# A nanobody against a bacterial DUF559 protein, variant by variant

An arginine sat midway along a short strand of the target, a bacterial DUF559 domain-containing protein, with helices rich in aspartate and glutamate nearby. This was the site for a series of nanobody variants. All structures and outcomes here were computed, and none was tested at the bench.

Target sequence: MHNHKHLEERRKELRKSLTPAEASLWKSLQRKQLKNRKFRRQHSINNFIVDFYCASEKLIVELDGAVHLDFAQQNYDYERTQILENLGFRIIRFENKLIFENLPEVLENIASHFKD

Starting nanobody: EVQVVESGGGLVQPGGSLRLSCAASGFTLVSRGGSMAWYRQAPGNQHERVAIISSPGSTFYPDSVKGRFTISRDNAKNTGYLQMNSLKSEDTAVYYCARLRGYSASFFSADYWGQGTQVTVSS

Modelled complex:
Amino acid sequence: MHNHKHLEERRKELRKSLTPAEASLWKSLQRKQLKNRKFRRQHSINNFIVDFYCASEKLIVELDGAVHLDFAQQNYDYERTQILENLGFRIIRFENKLIFENLPEVLENIASHFKD
Amino acid sequence: EVQVVESGGGLVQPGGSLRLSCAASGFTLVSRGGSMAWYRQAPGNQHERVAIISSPGSTFYPDSVKGRFTISRDNAKNTGYLQMNSLKSEDTAVYYCARLRGYSASFFSADYWGQGTQVTVSS
């Protein structure tokens, strides 16, 4: 996996700033608004930067942009997921348009992964 | 032991209908926190998600199939379905059933998917 450090840096570069979808979701996650769970954004886990992270649930939430990925980047994203899940994290992903089109369903889905 | 098997594909004329089935074994297809989706891939194209159903039952469709395709599930049989009506030649593709943990458009973020079933719409 060390050979893929440049791919993680490229992943971060493709996401240079919070997208409008990430900002919108954050407004609903911040300050423990979702079932009293604390989320952090742009958090580092094992040298990976993740979009949103809830430590108490070991839950990672990521938003899919409409970014075309080459084979190397697609394979890197798969391997990154395997590593994080082997460390005990659960990763869920949402396409950006659902944040605007049906945020309540996205929040319900996130909460459905909570251990209680 | 984990298996997803799609069936129900075939050759159909434009305007026709098909019902696809997705049988899962070794895991629960639509469990709490999960979603089940149908994707399709025509030669030379990326996978396109054409339907998704969440654990509570919410459904979403892209404009290309909205009003013509209906996703459903039978939790007792651990089986999902895709009813495809008013089929068009552009619906010709291999159709895959997948289990997701969210609503990602990316096929490769699915937990499991099957081998696919071919749907051909041809006059």

Each variant was made from, and compared with, the best design so far, called the parent sequence. Numbering runs sequentially along each chain and follows no antibody scheme.

## Gly33 to Ser, Gly102 to Ala and Ser104 to Asp

Carrying Gly33 to Ser in CDR1, with Gly102 to Ala and Ser104 to Asp in CDR3, the binder was essentially unchanged in predicted binding. Neither it nor the parent sequence could be placed reliably on the target, and the substitutions were dropped.

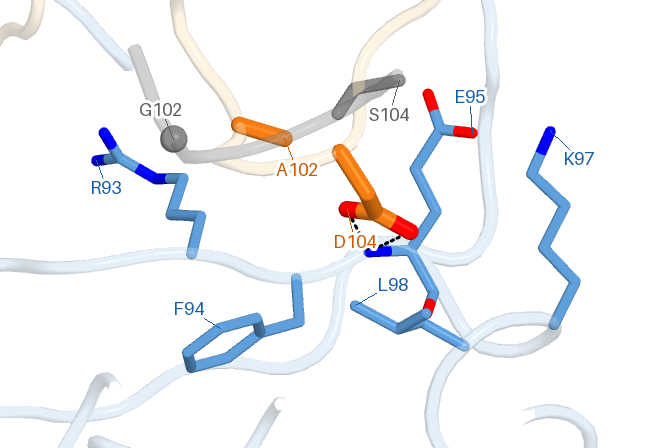
Ser104 to Asp and Gly102 to Ala near target Arg93, Phe94 and Glu95, with the old binder laid onto the new pose (old side chains gray, new orange, target blue). These views use one predicted model apiece and draw its polar contacts as dashes; some don't hold up in repeat predictions, and the text doesn't count them.

## Arg32 to His

The Arg32 to His variant showed reduced predicted binding and was set aside. It removed most of a positive charge from CDR1, but with both poses uncertain, no contact explained the decline.

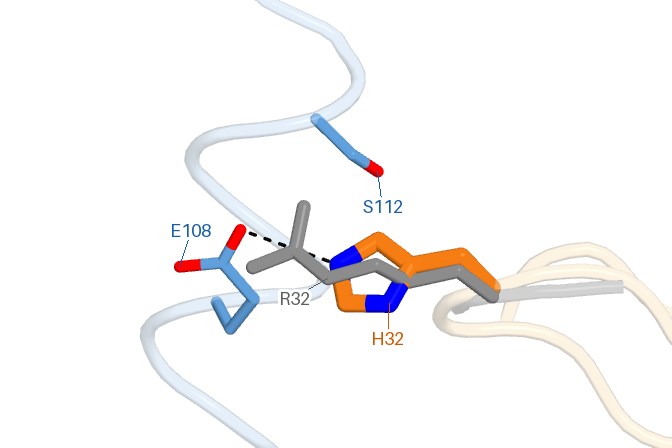
Arg32 to His near target Glu108 and Ser112, with the old binder laid onto the new pose.

## Ser106 to Tyr and Ser109 to Asp

With Ser106 to Tyr and Ser109 to Asp in CDR3, predicted affinity rose far above that of the parent sequence. A credible pose emerged, in which Tyr106 lay against target Gln74, Asp77 and Arg93 and hydrogen-bonded to Asp77. Binder Asp109 formed a salt bridge with target Arg93. A broad ring and a complementary charge probably offered what small serines could not, and both were carried forward.

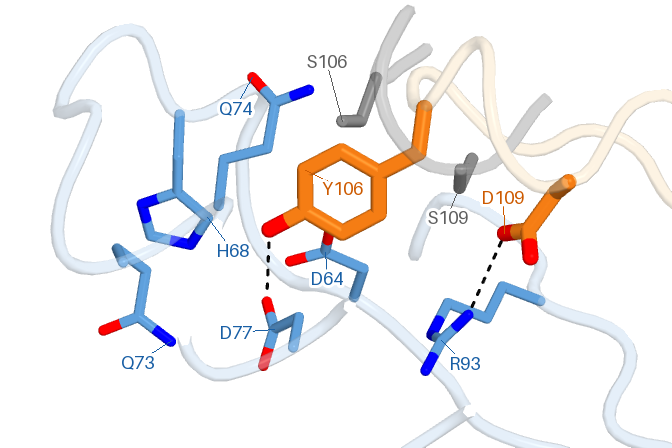
Ser106 to Tyr and Ser109 to Asp beside target Gln74, Asp77 and Arg93.

## Arg101 to Phe, Ser104 to Tyr and Phe108 to Gly

Carrying Arg101 to Phe, Ser104 to Tyr and Phe108 to Gly in CDR3, the binder was severely impaired in modelled binding. Arg101 had formed a salt bridge with target Glu85 and a hydrogen bond to the backbone of target Ile91. Ser104 had paired backbones with target Arg93, while Phe108 had covered target Gln74, Asp77 and Tyr78. No reliable pose remained, and no single substitution could be blamed.

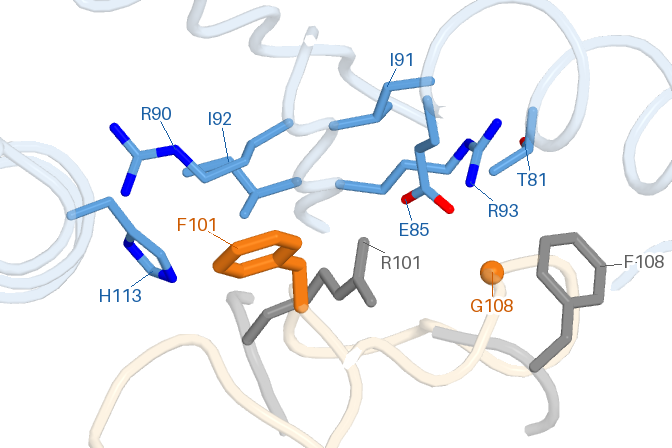
Arg101 to Phe and Phe108 to Gly near target Thr81, Glu85 and Ile91.

## Gly102 to Arg and Tyr106 to Phe

The variant with Gly102 to Arg and Tyr106 to Phe showed greatly reduced predicted binding, and its placement became uncertain. Gly102 had grazed target Ile92, Arg93, Phe94 and Asn109, where arginine may not have fitted. Phenylalanine also lacked the hydroxyl for bonding to target Asp77, so either change could have contributed.

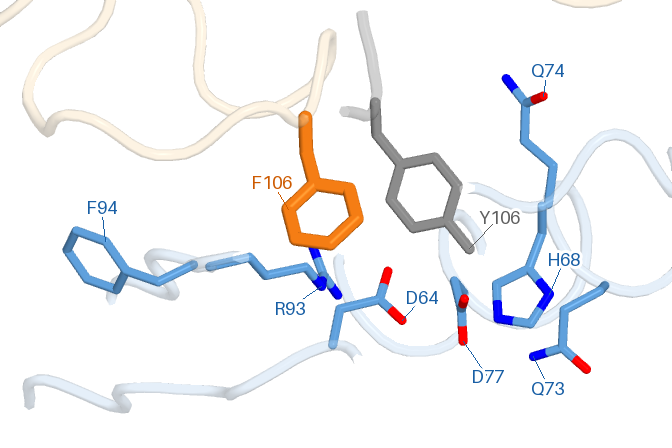
Tyr106 to Phe near target Gln74, Asp77 and Arg93, with the variant laid onto the earlier pose.

## Tyr103 to Ser and Ser104 to Gln

With Tyr103 to Ser and Ser104 to Gln in CDR3, computed affinity fell far below that of the parent sequence. Tyr103 had rested on target Phe94, Leu98 and Asn109. Serine kept the backbone pairing with target Arg93 and still met Phe94 and Leu98, but presumably buried less of that hydrophobic patch. Gln104 lost its backbone bond to target Arg93, and binder Ser58 lost a hydrogen bond to target Glu105.

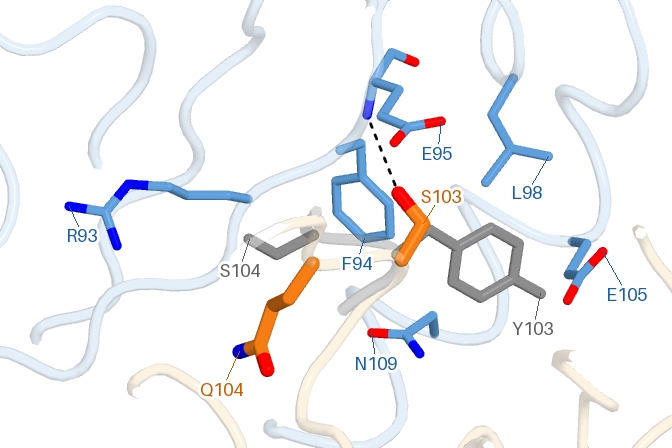
Tyr103 to Ser and Ser104 to Gln beside target Arg93, Phe94 and Leu98.

## Tyr106 to Ser

Carrying Tyr106 to Ser alone, the binder was predicted to bind far more weakly. Without the ring against target Gln74, Asp77 and Arg93, it had no dependable pose. Binder Asp109 was still present, so its charge was apparently insufficient without the tyrosine.

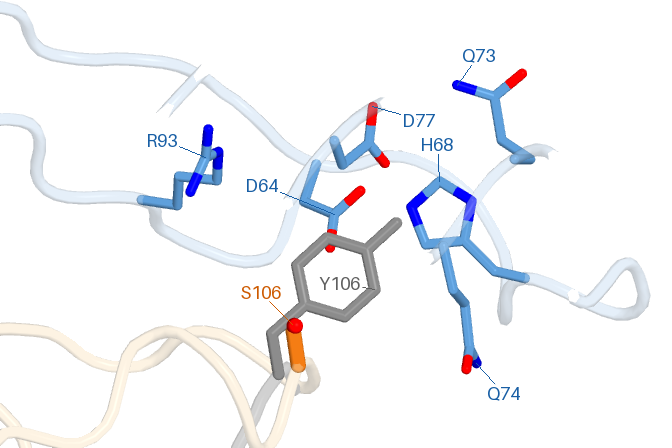
Tyr106 to Ser near target Gln74, Asp77 and Arg93.

## Tyr103 to Phe and Phe108 to Tyr

The variant with Tyr103 to Phe and Phe108 to Tyr showed about the same predicted binding and was not kept. Phe103 held the backbone pairing and packing, and also reached target Glu105 and Val106, suggesting that the ring mattered more than its hydroxyl. Tyr108 made no lasting contact, and binder Tyr106 let go of target Asp77, so gains and losses may have cancelled.

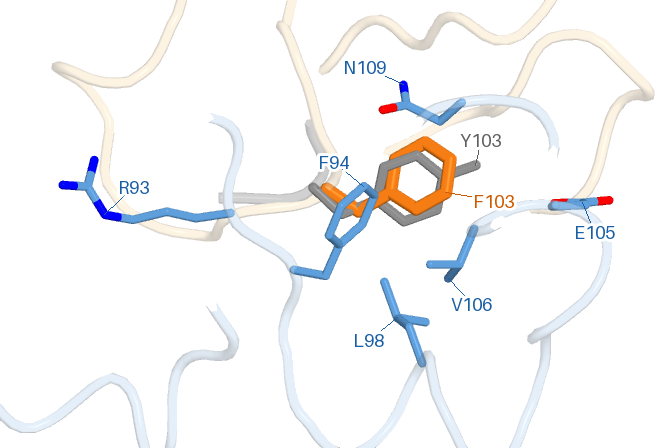
Tyr103 to Phe among target Phe94, Leu98, Glu105 and Val106.

## Ser54 to Thr, Ser104 to Asp and Asp111 to Leu

With Ser54 to Thr in CDR2, plus Ser104 to Asp and Asp111 to Leu in CDR3, expected affinity dropped steeply. In the parent sequence, Ser54 had hydrogen-bonded to target Glu105, Ser104 had paired with target Arg93, and Asp111 had formed a salt bridge with target Arg90. The variant's pose was too uncertain to show which disruption mattered most.

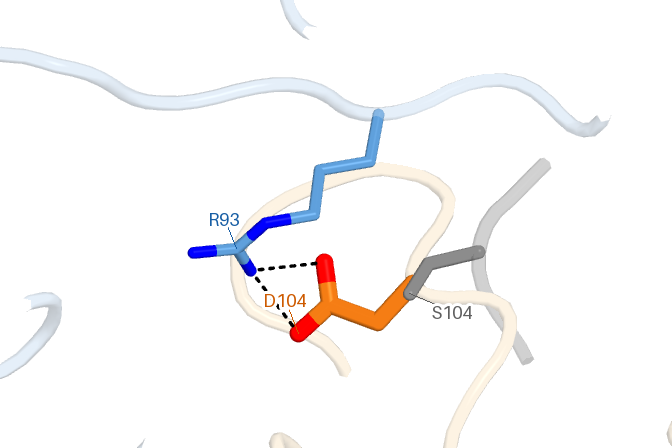
Ser104 to Asp beside target Arg93.

## Arg32 to Tyr and Arg101 to Phe

Carrying Arg32 to Tyr and Arg101 to Phe, the binder was strongly impaired in predicted binding. The arginines had formed salt bridges with target Glu108 and Glu85, respectively, whereas the rings merely leaned on target Ser112 and His113. Neutral packing seemed a poor exchange for charge pairing with these acidic helices.

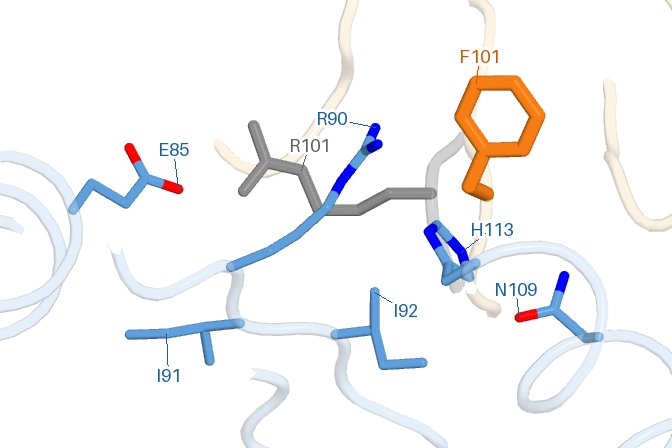
Arg101 to Phe near target Glu85, Ile92 and His113.

## Asp111 to Leu

The Asp111 to Leu variant showed reduced binding in the prediction. Leucine could not replace the salt bridge to target Arg90 and found no stable partner, while binder Arg101 also lost touch with Arg90. New contacts elsewhere did not compensate, which suggested that the negative charge was useful here.

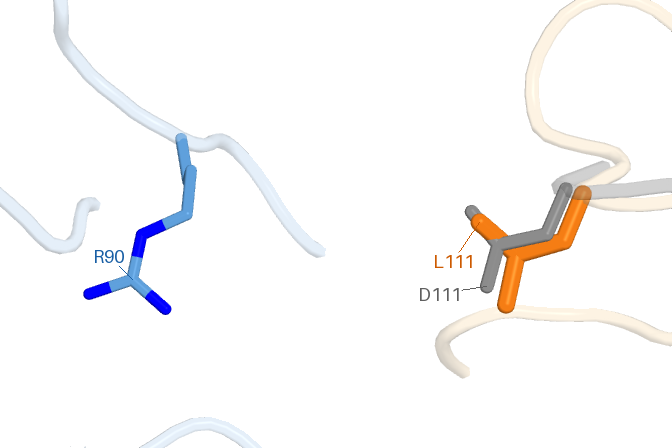
Asp111 to Leu beside target Arg90.

## Gly102 to Tyr and Asp111 to Ser

With Gly102 to Tyr and Asp111 to Ser, modelled affinity declined sharply, and no trustworthy pose remained. Serine removed the charge facing target Arg90, and tyrosine may have crowded the target strand. Bulk at binder position 102 was again a suspect, though it was not tested alone.

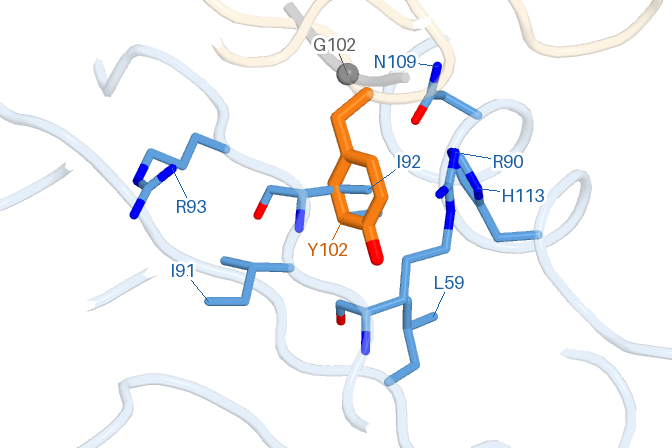
Gly102 to Tyr near target Ile92, Arg93 and Asn109, with the variant laid onto the earlier pose.

## Ser35 to Asn

Carrying Ser35 to Asn in CDR1, the binder was improved in predicted binding and became the parent sequence. Serine had made no consistent contact, while the longer asparagine just reached target Asn109. Nearby, binder Arg32 settled against target Ser112, and the backbone bond from binder Gly33 moved there from target Asn109. These small shifts only partly explained the gain.

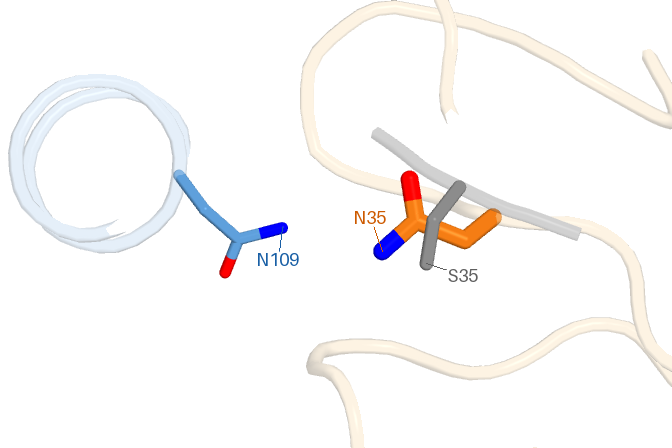
Ser35 to Asn beside target Asn109.

## Arg32 to Lys, Asn35 to Arg and Arg101 to His

The variant with Arg32 to Lys, Asn35 to Arg and Arg101 to His showed much weaker predicted binding and could not be placed with confidence. Lysine kept the charge that had faced target Glu108, but a short, mostly neutral histidine was unlikely to bridge to target Glu85. The long arginine introduced near target Asn109 may also have interfered.

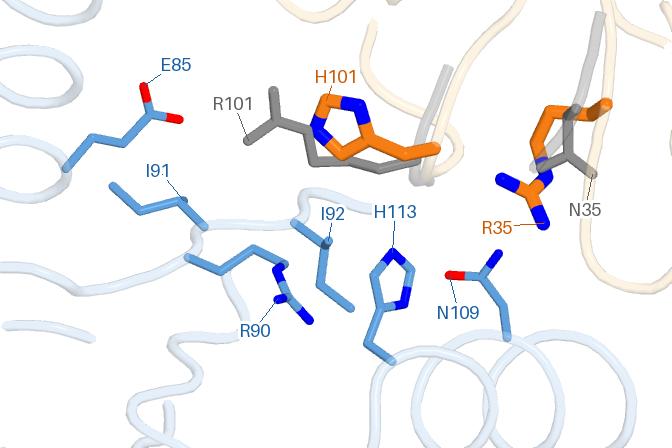
Arg101 to His and Asn35 to Arg near target Glu85, Ile92 and Asn109.

## Asn35 to Tyr, Phe60 to Asn and Phe108 to Ile

With Asn35 to Tyr, Phe60 to Asn and Phe108 to Ile, computed affinity improved over the parent sequence, and all three were carried forward. Tyr35 lay against target Glu105 and Asn109 and hydrogen-bonded to the glutamate, probably thanks to its longer reach. In CDR2, Asn60 gave up phenylalanine's contact with target Leu98 and only brushed Lys97. Ile108 kept the packing against target Tyr78 and Thr81 but lost Asp77. Binder Tyr103 also gained a backbone pairing with target Glu95.

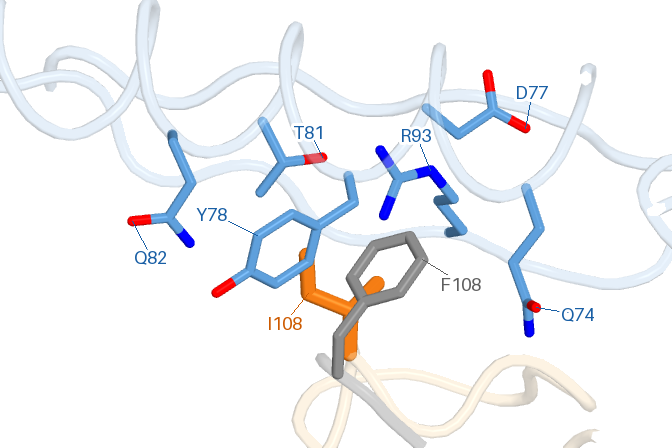
Phe108 to Ile beside target Asp77, Tyr78 and Thr81.

## Ser104 to Trp

Carrying Ser104 to Trp, the binder was impaired in modelled binding. Serine had only skimmed target Arg93 and Glu95, whereas tryptophan pressed against both and reached target Asp64. However, binder Tyr35 lost its hold on target Glu105, and binder Tyr106 left target Asp77. The large ring appeared to gain its contacts at the expense of more useful ones.

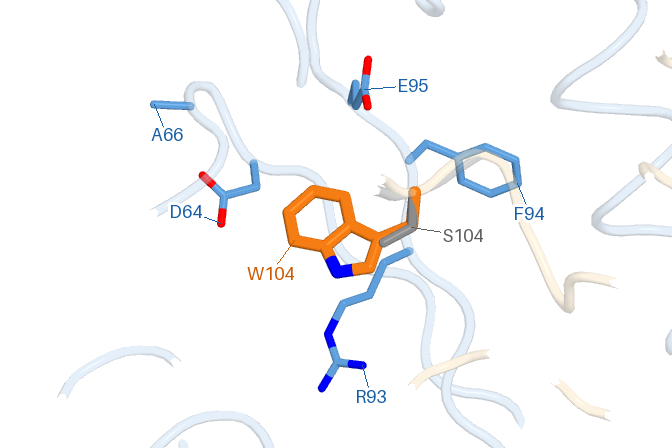
Ser104 to Trp near target Asp64, Arg93 and Glu95.

## Tyr35 to Asn

The Tyr35 to Asn variant showed greatly reduced predicted binding. Asparagine made only glancing contact with target Glu105 and Asn109, and binder Gly33 and Arg101 lost their backbone bonds to the latter. This reversal isolated the tyrosine's value alongside Asn60 and Ile108, and suggested that its ring steadied both CDR1 and CDR3 against the helix.

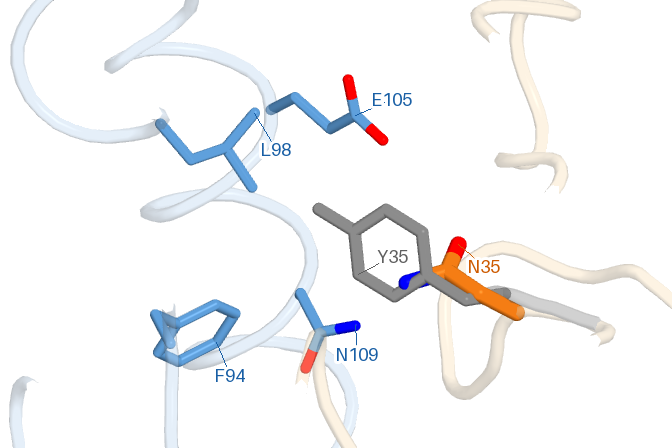
Tyr35 to Asn near target Glu105 and Asn109.

## What this target wanted from a binder

The best design came from the variant with Asn35 to Tyr, Phe60 to Asn and Phe108 to Ile, which also inherited Tyr106 and Asp109. Its predicted binding was far better than that of the starting nanobody, although its interface was modelled with only moderate confidence.

Final nanobody: EVQVVESGGGLVQPGGSLRLSCAASGFTLVSRGGYMAWYRQAPGNQHERVAIISSPGSTNYPDSVKGRFTISRDNAKNTGYLQMNSLKSEDTAVYYCARLRGYSAYFIDADYWGQGTQVTVSS

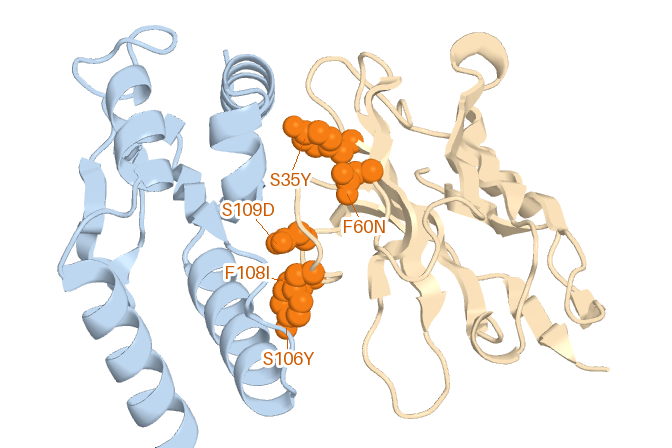
The whole final complex, with the target pale blue, the binder pale orange and side chains that differ from the start as orange spheres.

The predictions favored a CDR3 that paired its backbone with the target strand at Arg93 and Glu95, with aromatic rings against the neighboring helices. Single substitutions gave the clearest support to binder Tyr106 against target Asp77, binder Tyr35 against target Glu105 and Asn109, and binder Asp111 opposite target Arg90.

Combined substitutions pointed, less firmly, to arginines at binder positions 32 and 101 for target Glu108 and Glu85, an aspartate at 109 for target Arg93, and an aromatic ring at 103 over target Phe94 and Leu98. Binder position 108 seemed more forgiving, accepting Phe, Tyr or Ile. The predictions argued against shrinking the interface tyrosines, neutralizing the salt bridges, or putting bulky side chains at binder positions 102 and 104, where glycine and serine lay close to the target strand.